Engineer: The target is a FixG C-terminal immunoglobulin-like domain-containing protein from a Cytophagales bacterium, and the starting design is a 94-residue minibinder. How does it sit?

Target: MVSLLLLRSDVETSILRTPGMTYQVREDGRISNLYNVSMLNKTTEELPLRLELVSPAGELSWVGDGISHVEQQASAEGTLFMIIDKQNLNPMKTEVEVAVYRGEELIETVKTNFMGPF

Starting design: QEYWSWRILIRILRSMIRAIQRRENSSRAARILLRRIQRLLEILERQERAASEDGDADDHRVHRRLIDRLQKIIIMFQDFEREQRRRRRRERDR

Folding the sequences together gives this model.
């Protein structure tokens, strides 16, 4: 039976907070965390891929060009900051939800942790 | 777990180098920041190689010290990017 294989996602996204590092306090008072992003394209065509921070409210800021397209059956790596106002954070850890889009189509949602003050 | 930690830190530093170089900025601030990043990158690459060869547990004091250095570099990098945005804004307003 191959039904489970048909449920596999076409893209695998990993968003990992930097181990051993907590947070930075920006000049504007917002809190930032640094993440390593890996996106694997399992399909046979180049994909235009984009990330959006769904919750909590905040900003994603790539270090450099970031990831915008991933070649067929290949992976791409990027580094980004998540930048969130303190008022939107829970004490210590906040769950972050990031949407992955192929063009205009939402293809997956990735959850990760955000370390804040307290 | 500490092994892939080294690899992640190395990727972060390489991304910062690319970001600074793409701005084609030869300012003193850019040169100082790049030098600090490149020195830390060299240290991390040696740590990654040593861990791969021996497999022994890393000294957590060494790991913490390197993370603290990376934290300082991150702050310098964020300051660098903020100043670049301010400079571009001023040039546009002239």
């Amino acid at each position: 039976m191959v039904s489970l294989l048909l449920l596999r996602s076409d893209v695998e996204t990993s968003i990992l907070r930097t181990p051993g590092m907590t947070y930075q306090v920006r000049e504007d008072g917002r809190i930032s965390n640094l993440y390593n992003v890996s996106m694997l394209n399992k399909t046979t065509e180049e994909l235009p891929l984009r990330l959006e921070l769904v919750s909590p409210a905040g900003e994603l800021s790539w270090v450099g060009d970031g990831i915008s397209h991933v070649e067929q059956q290949a992976s791409a790596e990027g580094t980004l900051f998540m930048i969130i106002d303190k008022q939107n954070l829970n004490p210590m850890k906040t769950e972050v939800e990031v949407a992955v889009y192929r063009g205009e189509e939402l293809i997956e949602t990735v959850k990760t942790n955000f370390m804040g003050p307290f | 777990q500490e092994y892939w930690s080294w690899r992640i830190l190395i990727r972060i530093l390489r991304s910062m180098i690319r970001a600074i170089q793409r701005r084609e900025n030869s300012s003193r601030a850019a040169r100082i920041l790049l030098r600090r990043i490149q020195r830390l990158l060299e240290i991390l690459e040696r740590q990654e190689r040593a861990a791969s060869e021996d497999g022994d547990a890393d000294d957590h004091r060494v790991h913490r010290r390197l993370i603290d250095r990376l934290q300082k570099i991150i702050i310098m990098f964020q300051d660098f990017e903020r100043e670049q945005r301010r400079r571009r804004r001023r040039e546009r307003d002239r």

Analyst: Helices 1 and 3 meet the target's strands and loops. From helix 1, Ile12 packs against target Thr18, Leu34 and Thr79, while Arg11 and Arg22 form salt bridges with target Glu77 and Asp65. From helix 3, Ile67, Leu70, Gln71 and Ile74 surround target Met21, and Ile74, Phe77 and Gln78 cover target Phe81. All structures and binding outcomes here are computed, not measured.

Engineer: The first step is Gln38Lys. What happens to binding?

Analyst: No effect is predicted. This helix 2 position has no lasting target contact with either side chain, so the starting design stays.

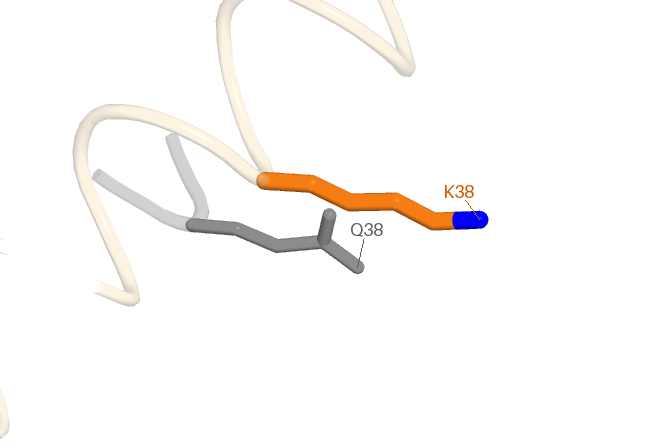
Gln38Lys, with the old side chain gray and the new one orange; target residues, blue in close-ups, are too distant to appear. Here and below, any dashes link polar atoms that lie close in one sampled model; some don't hold up in repeat predictions, and the text doesn't count them.

Engineer: Can you tell me whether Glu83Arg improves or worsens binding?

Analyst: It improves predicted binding and becomes the best design so far. Neither side chain at this helix 3 position holds a steady contact, so contacts don't explain the gain. A positive charge may suit the surroundings of target Glu27, which pairs with the binder's neighboring Arg82.

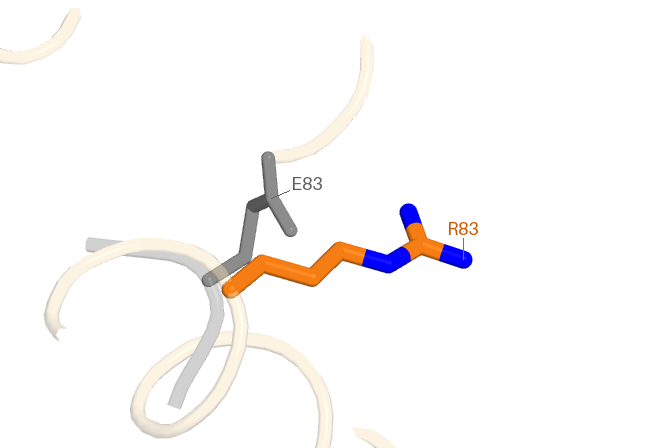
Glu83Arg, with no target residue near enough to draw.

Engineer: Does Asp54Met + Arg82Ile reduce affinity?

Analyst: Yes, predicted affinity falls, so we discard the pair. Binder position 54, in helix 2, stays clear of the target. Position 82 gives up its salt bridge to target Glu27 and lies against target Phe81 in a different pose. With two changes and a repositioned binder, the cause is uncertain.

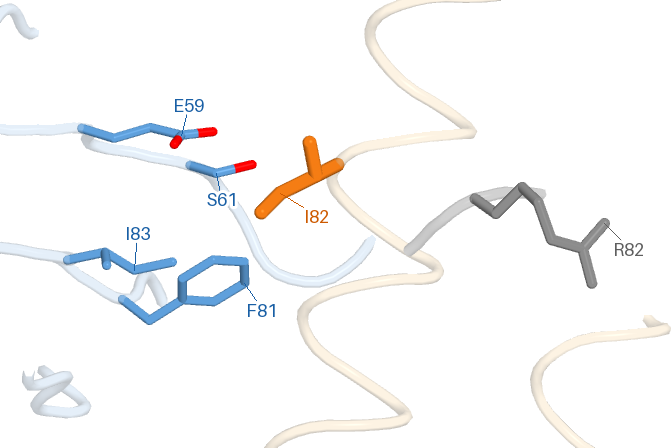
Arg82Ile, with the old binder overlaid on the new pose, near target Glu59, Ser61, Phe81 and Ile83.

Engineer: Does Ile74Ala make the association less stable?

Analyst: Yes, far less stable in the prediction, with no reliable pose, so it isn't kept. The binder's Ile74 reaches target Met21, Gln24, Leu34 and Phe81. Cutting it to a methyl group, with nothing else altered, probably leaves that patch poorly filled.

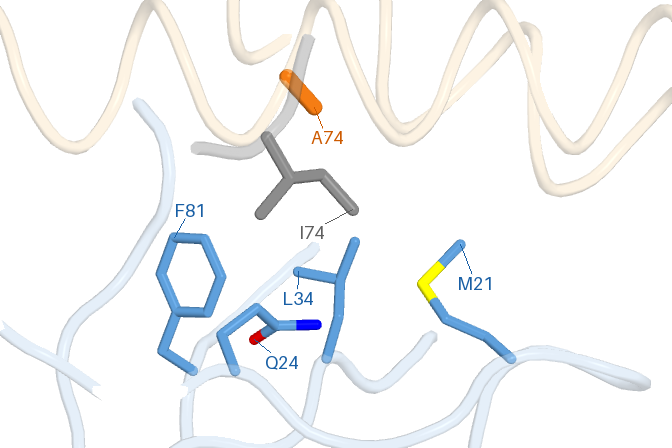
Ile74Ala overlaid on the earlier pose, with target Met21, Gln24, Leu34 and Phe81.

Engineer: Would dropping Arg11Phe + Arg64Gly + Ile74Tyr mean missing a better binder?

Analyst: No, drop it; predicted binding declines sharply and no convincing pose emerges. The binder gives up Arg11's salt bridge to target Glu77 and Arg64's hydrogen bond to the backbone of target Gly20. Glycine can also loosen a helix, and tyrosine may crowd position 74. Any of these could contribute.

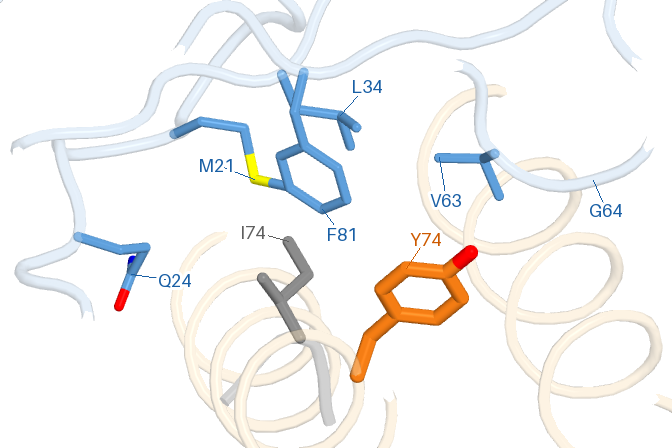
Ile74Tyr with target Met21, Gln24, Leu34, Val63, Gly64 and Phe81.

Engineer: Briefly, Ile74Ala + Phe77Tyr and binding?

Analyst: It is predicted to improve, making this the best design so far. The binder's Ala74 still meets target Gln24 and Phe81. Tyr77 keeps phenylalanine's packing on target Val63 and Phe81 and adds a hydrogen bond to the backbone of target Gly64. Binder Ile75 now reaches target Gln24 and Gln78 bonds to target Arg26, though some packing is lost, including Arg82's against target Glu27.

Since Ile74Ala alone fares so badly, tyrosine makes the difference on that background, perhaps by settling helix 3 into a slightly different fit.

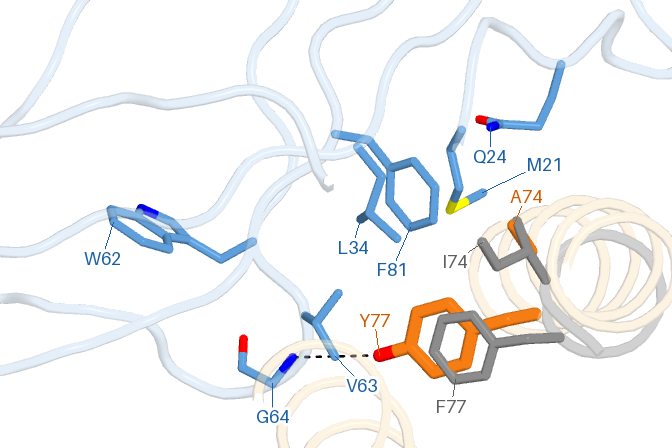
Ile74Ala + Phe77Tyr with target Met21, Gln24, Leu34, Trp62, Val63, Gly64 and Phe81.

Engineer: Does Trp4Glu + Ser5Arg + Ser15Asn help or hurt?

Analyst: It helps in the prediction, and all three helix 1 changes carry forward. The binder's Trp4 only grazes target Pro19 and Gly20 by now, so Glu4 gives up little, and Arg5 newly brushes Pro19. Where Ser15 skims target Val63, the longer Asn15 hydrogen-bonds to target Thr79. That bond is a plausible contributor, but its share isn't isolated.

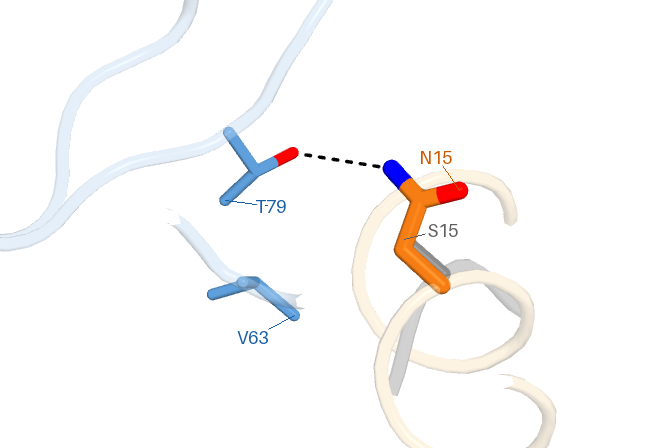
Ser15Asn with target Val63 and Thr79.

Engineer: Does Ile8Tyr + Ile67Asp + Asp79Trp lower affinity?

Analyst: Yes, modelled affinity drops, so we leave these out. The binder's Tyr8 keeps contact with target Pro19 and adds Asn36, and Trp79 rests on target Glu27 without aspartate's like charge. But Asp67 retains only target Gly20, losing Met21. Replacing that hydrophobic contact with a charge may outweigh the added packing.

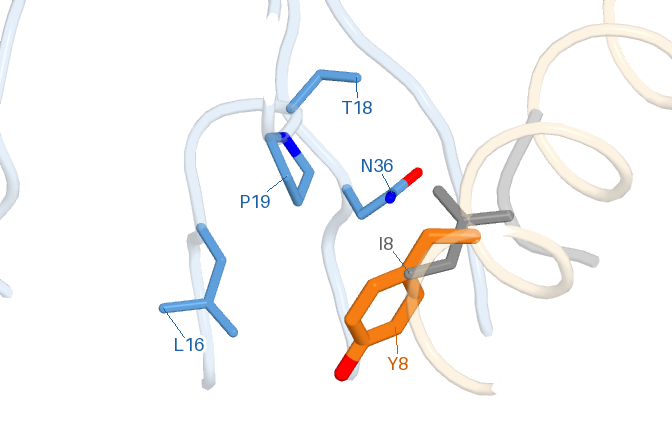
Ile8Tyr with target Leu16, Thr18, Pro19 and Asn36.

Engineer: Is the association less stable with Asp79Asn?

Analyst: No, predicted stability is about the same, and Asp79 stays. The binder's Asn79 still lies against target Glu27, now without charge repulsion, and binder Ala19 gains contact with target Val63. The repulsion apparently costs little.

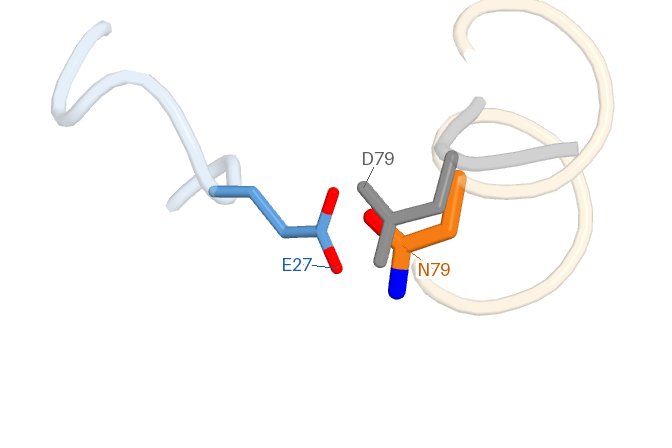
Asp79Asn beside target Glu27.

Engineer: If I skip Ala74Arg + Asp79Ile + Arg83Glu, do I miss a better binder?

Analyst: No, skip it; predicted binding is far worse, with no dependable pose. Arginine puts a long, charged side chain where the binder's Ala74 nestles against target Gln24 and Phe81. Binder Arg83 by now forms a salt bridge with target Glu27, which glutamate would turn into repulsion. Both are suspects, and Ile79's part is unknown.

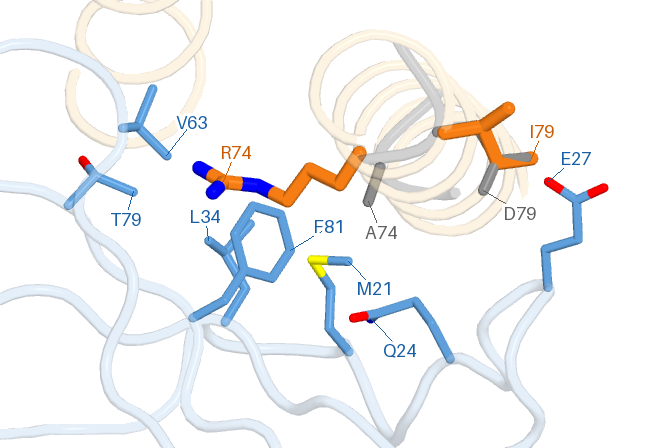
Ala74Arg + Asp79Ile overlaid on the earlier pose, with target Met21, Gln24, Glu27, Leu34, Val63, Thr79 and Phe81.

Engineer: What does Arg11Ile + Ile67Thr + Ala74Leu do to binding?

Analyst: It impairs predicted binding and isn't adopted. The binder's Leu74 adds contact with target Leu34, but Ile11 loses the salt bridge to target Glu77, and Thr67 leaves target Met21 and only skims Gly20. Binder Asn15's bond to target Thr79 goes too. Those losses could explain the result without leucine being at fault.

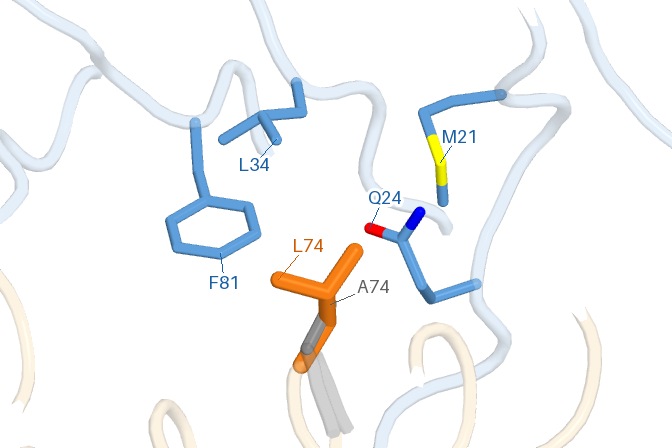
Ala74Leu with target Met21, Gln24, Leu34 and Phe81.

Engineer: Is binding better or worse with Ile8Ser + Leu9Tyr + Gln71Leu?

Analyst: Much worse, by prediction, so none is kept. The binder's Tyr9 goes beyond leucine's light touch on target Thr18, packing against it and Met21 and bonding to Pro19's backbone. However, Ser8 loses the packing on target Pro19, and Leu71 cannot make glutamine's hydrogen bonds to target Thr22 and Gln24. Binder Asn15's bond also disappears. The new contacts seem not to make up for the established ones.

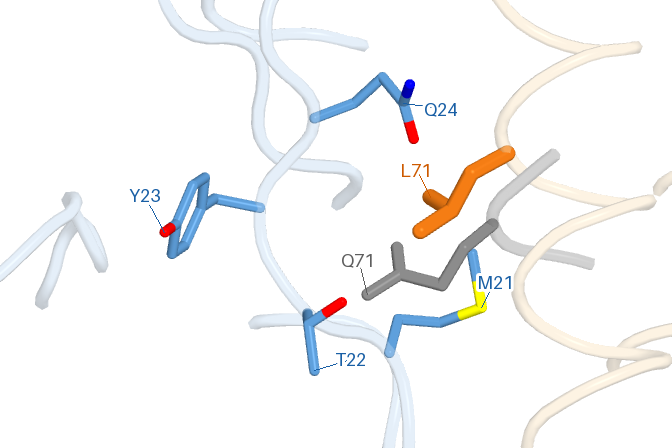
Gln71Leu with target Met21, Thr22, Tyr23 and Gln24.

Engineer: Does Gln78Val reduce affinity?

Analyst: Yes, expected affinity falls, so Gln78 stays. Valine still packs against target Arg26 and Phe81, but the hydrogen bonds to target Arg26 and Ser32 vanish, as does binder Gln71's bond to target Thr22. This single change suggests that the polar amide matters beyond filling space.

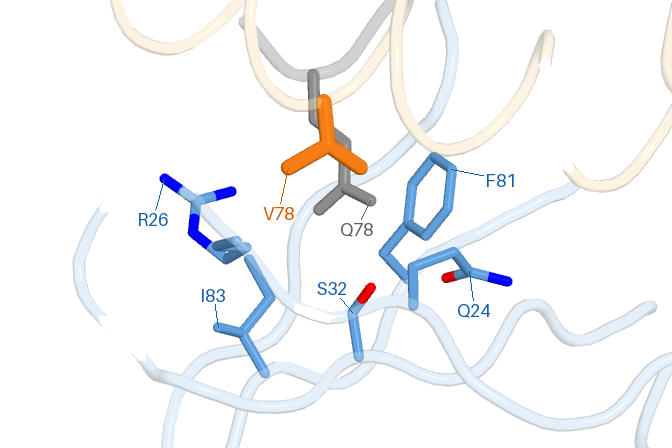
Gln78Val with target Gln24, Arg26, Ser32, Phe81 and Ile83.

Engineer: Does Arg18Gln + Arg82Val destabilize the association?

Analyst: No, computed stability is about the same, and the best design so far stands. Binder position 18 has no steady contact either way. Arg82 now sits near the like-charged target Arg26, and valine only brushes that residue, removing the repulsion without evident gain.

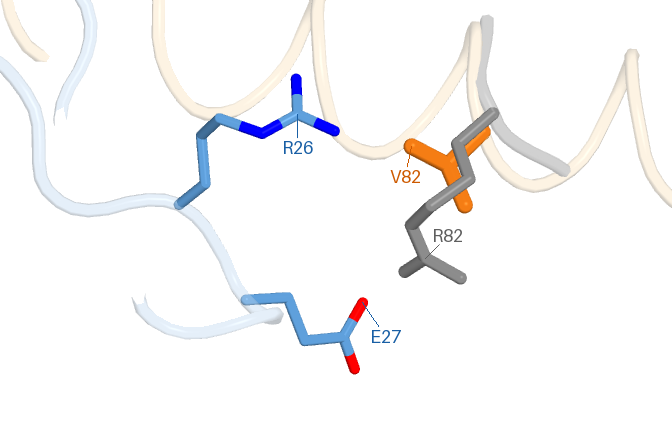
Arg82Val near target Arg26 and Glu27.

Engineer: Would leaving out Leu9Ile cost me a better binder?

Analyst: No, leave it out; predicted binding declines steeply. The binder's Leu9 just grazes target Thr18, whereas Ile9 lies against target Leu34, Val63 and Phe81 in a different pose. Isoleucine branches closer to the backbone and might disturb helix packing, but the old contact doesn't explain so large an effect.

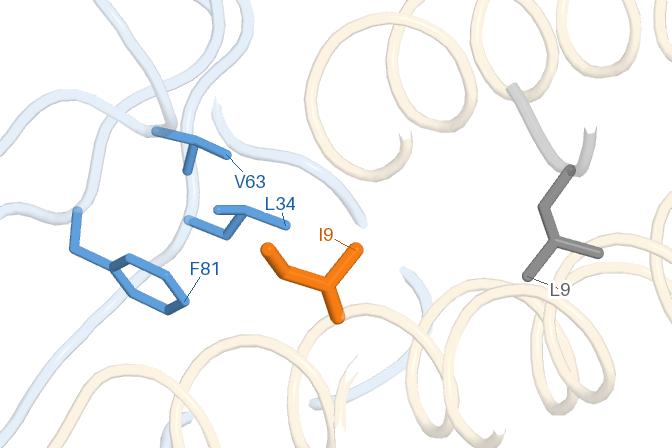
Leu9Ile, with the old binder overlaid on the new pose, near target Leu34, Val63 and Phe81.

Engineer: And binding with Arg82Val alone?

Analyst: No effect is predicted, so Arg82 remains. Valine again trades a like-charge approach to target Arg26 for a glancing contact, suggesting that this binder position contributes little in the present fit.

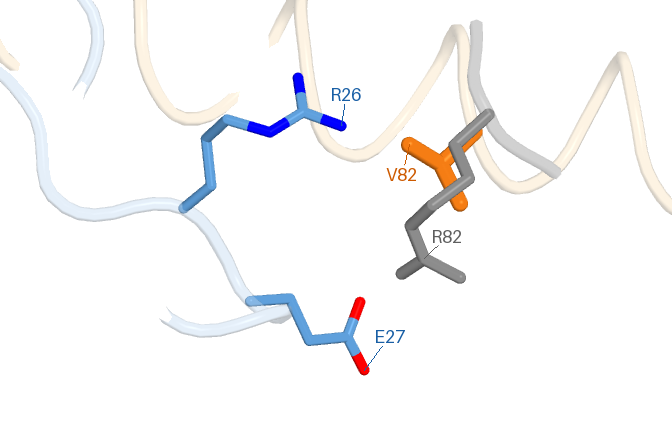
Arg82Val alone, with target Arg26 and Glu27.

Engineer: Which design is best overall?

Analyst: The one carrying Trp4Glu + Ser5Arg + Ser15Asn + Ile74Ala + Phe77Tyr + Glu83Arg. It is predicted to bind far better than the start, with a confidently modelled interface, although Tyr77's bond to target Gly64 is not among its final contacts.

Final design: QEYERWRILIRILRNMIRAIQRRENSSRAARILLRRIQRLLEILERQERAASEDGDADDHRVHRRLIDRLQKIAIMYQDFERRQRRRRRRERDR

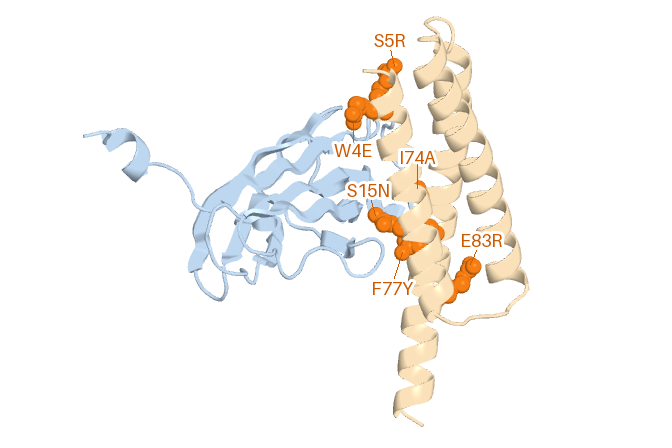
The final complex, with the target pale blue, the binder pale orange and the changed side chains as orange spheres.

Engineer: So what does this target want from a binder?

Analyst: The predictions favor hydrophobic packing edged by polar contacts. Binder Ile8 covers target Pro19, Ile12 covers Leu34, Ile67 and Leu70 cover Met21, and Met16 and Tyr77 cover Val63 and Phe81. Alanine at binder position 74 is favored when paired with Tyr77.

Around that core, they favor binder amides: Gln78 for target Arg26 and Ser32 and, with less direct evidence, Gln71 for Thr22 and Gln24 and Asn15 for Thr79. Binder arginines at 11, 22 and 83 complement target Glu77, Asp65 and Glu27, while Asp79Asn and Arg82Val make little difference.

They argue against Ile74Ala alone, Leu9Ile and Gln78Val. Since these appear only in combinations, the case is more tentative against tyrosine or arginine at binder position 74, polar residues at 67, and losing Arg11.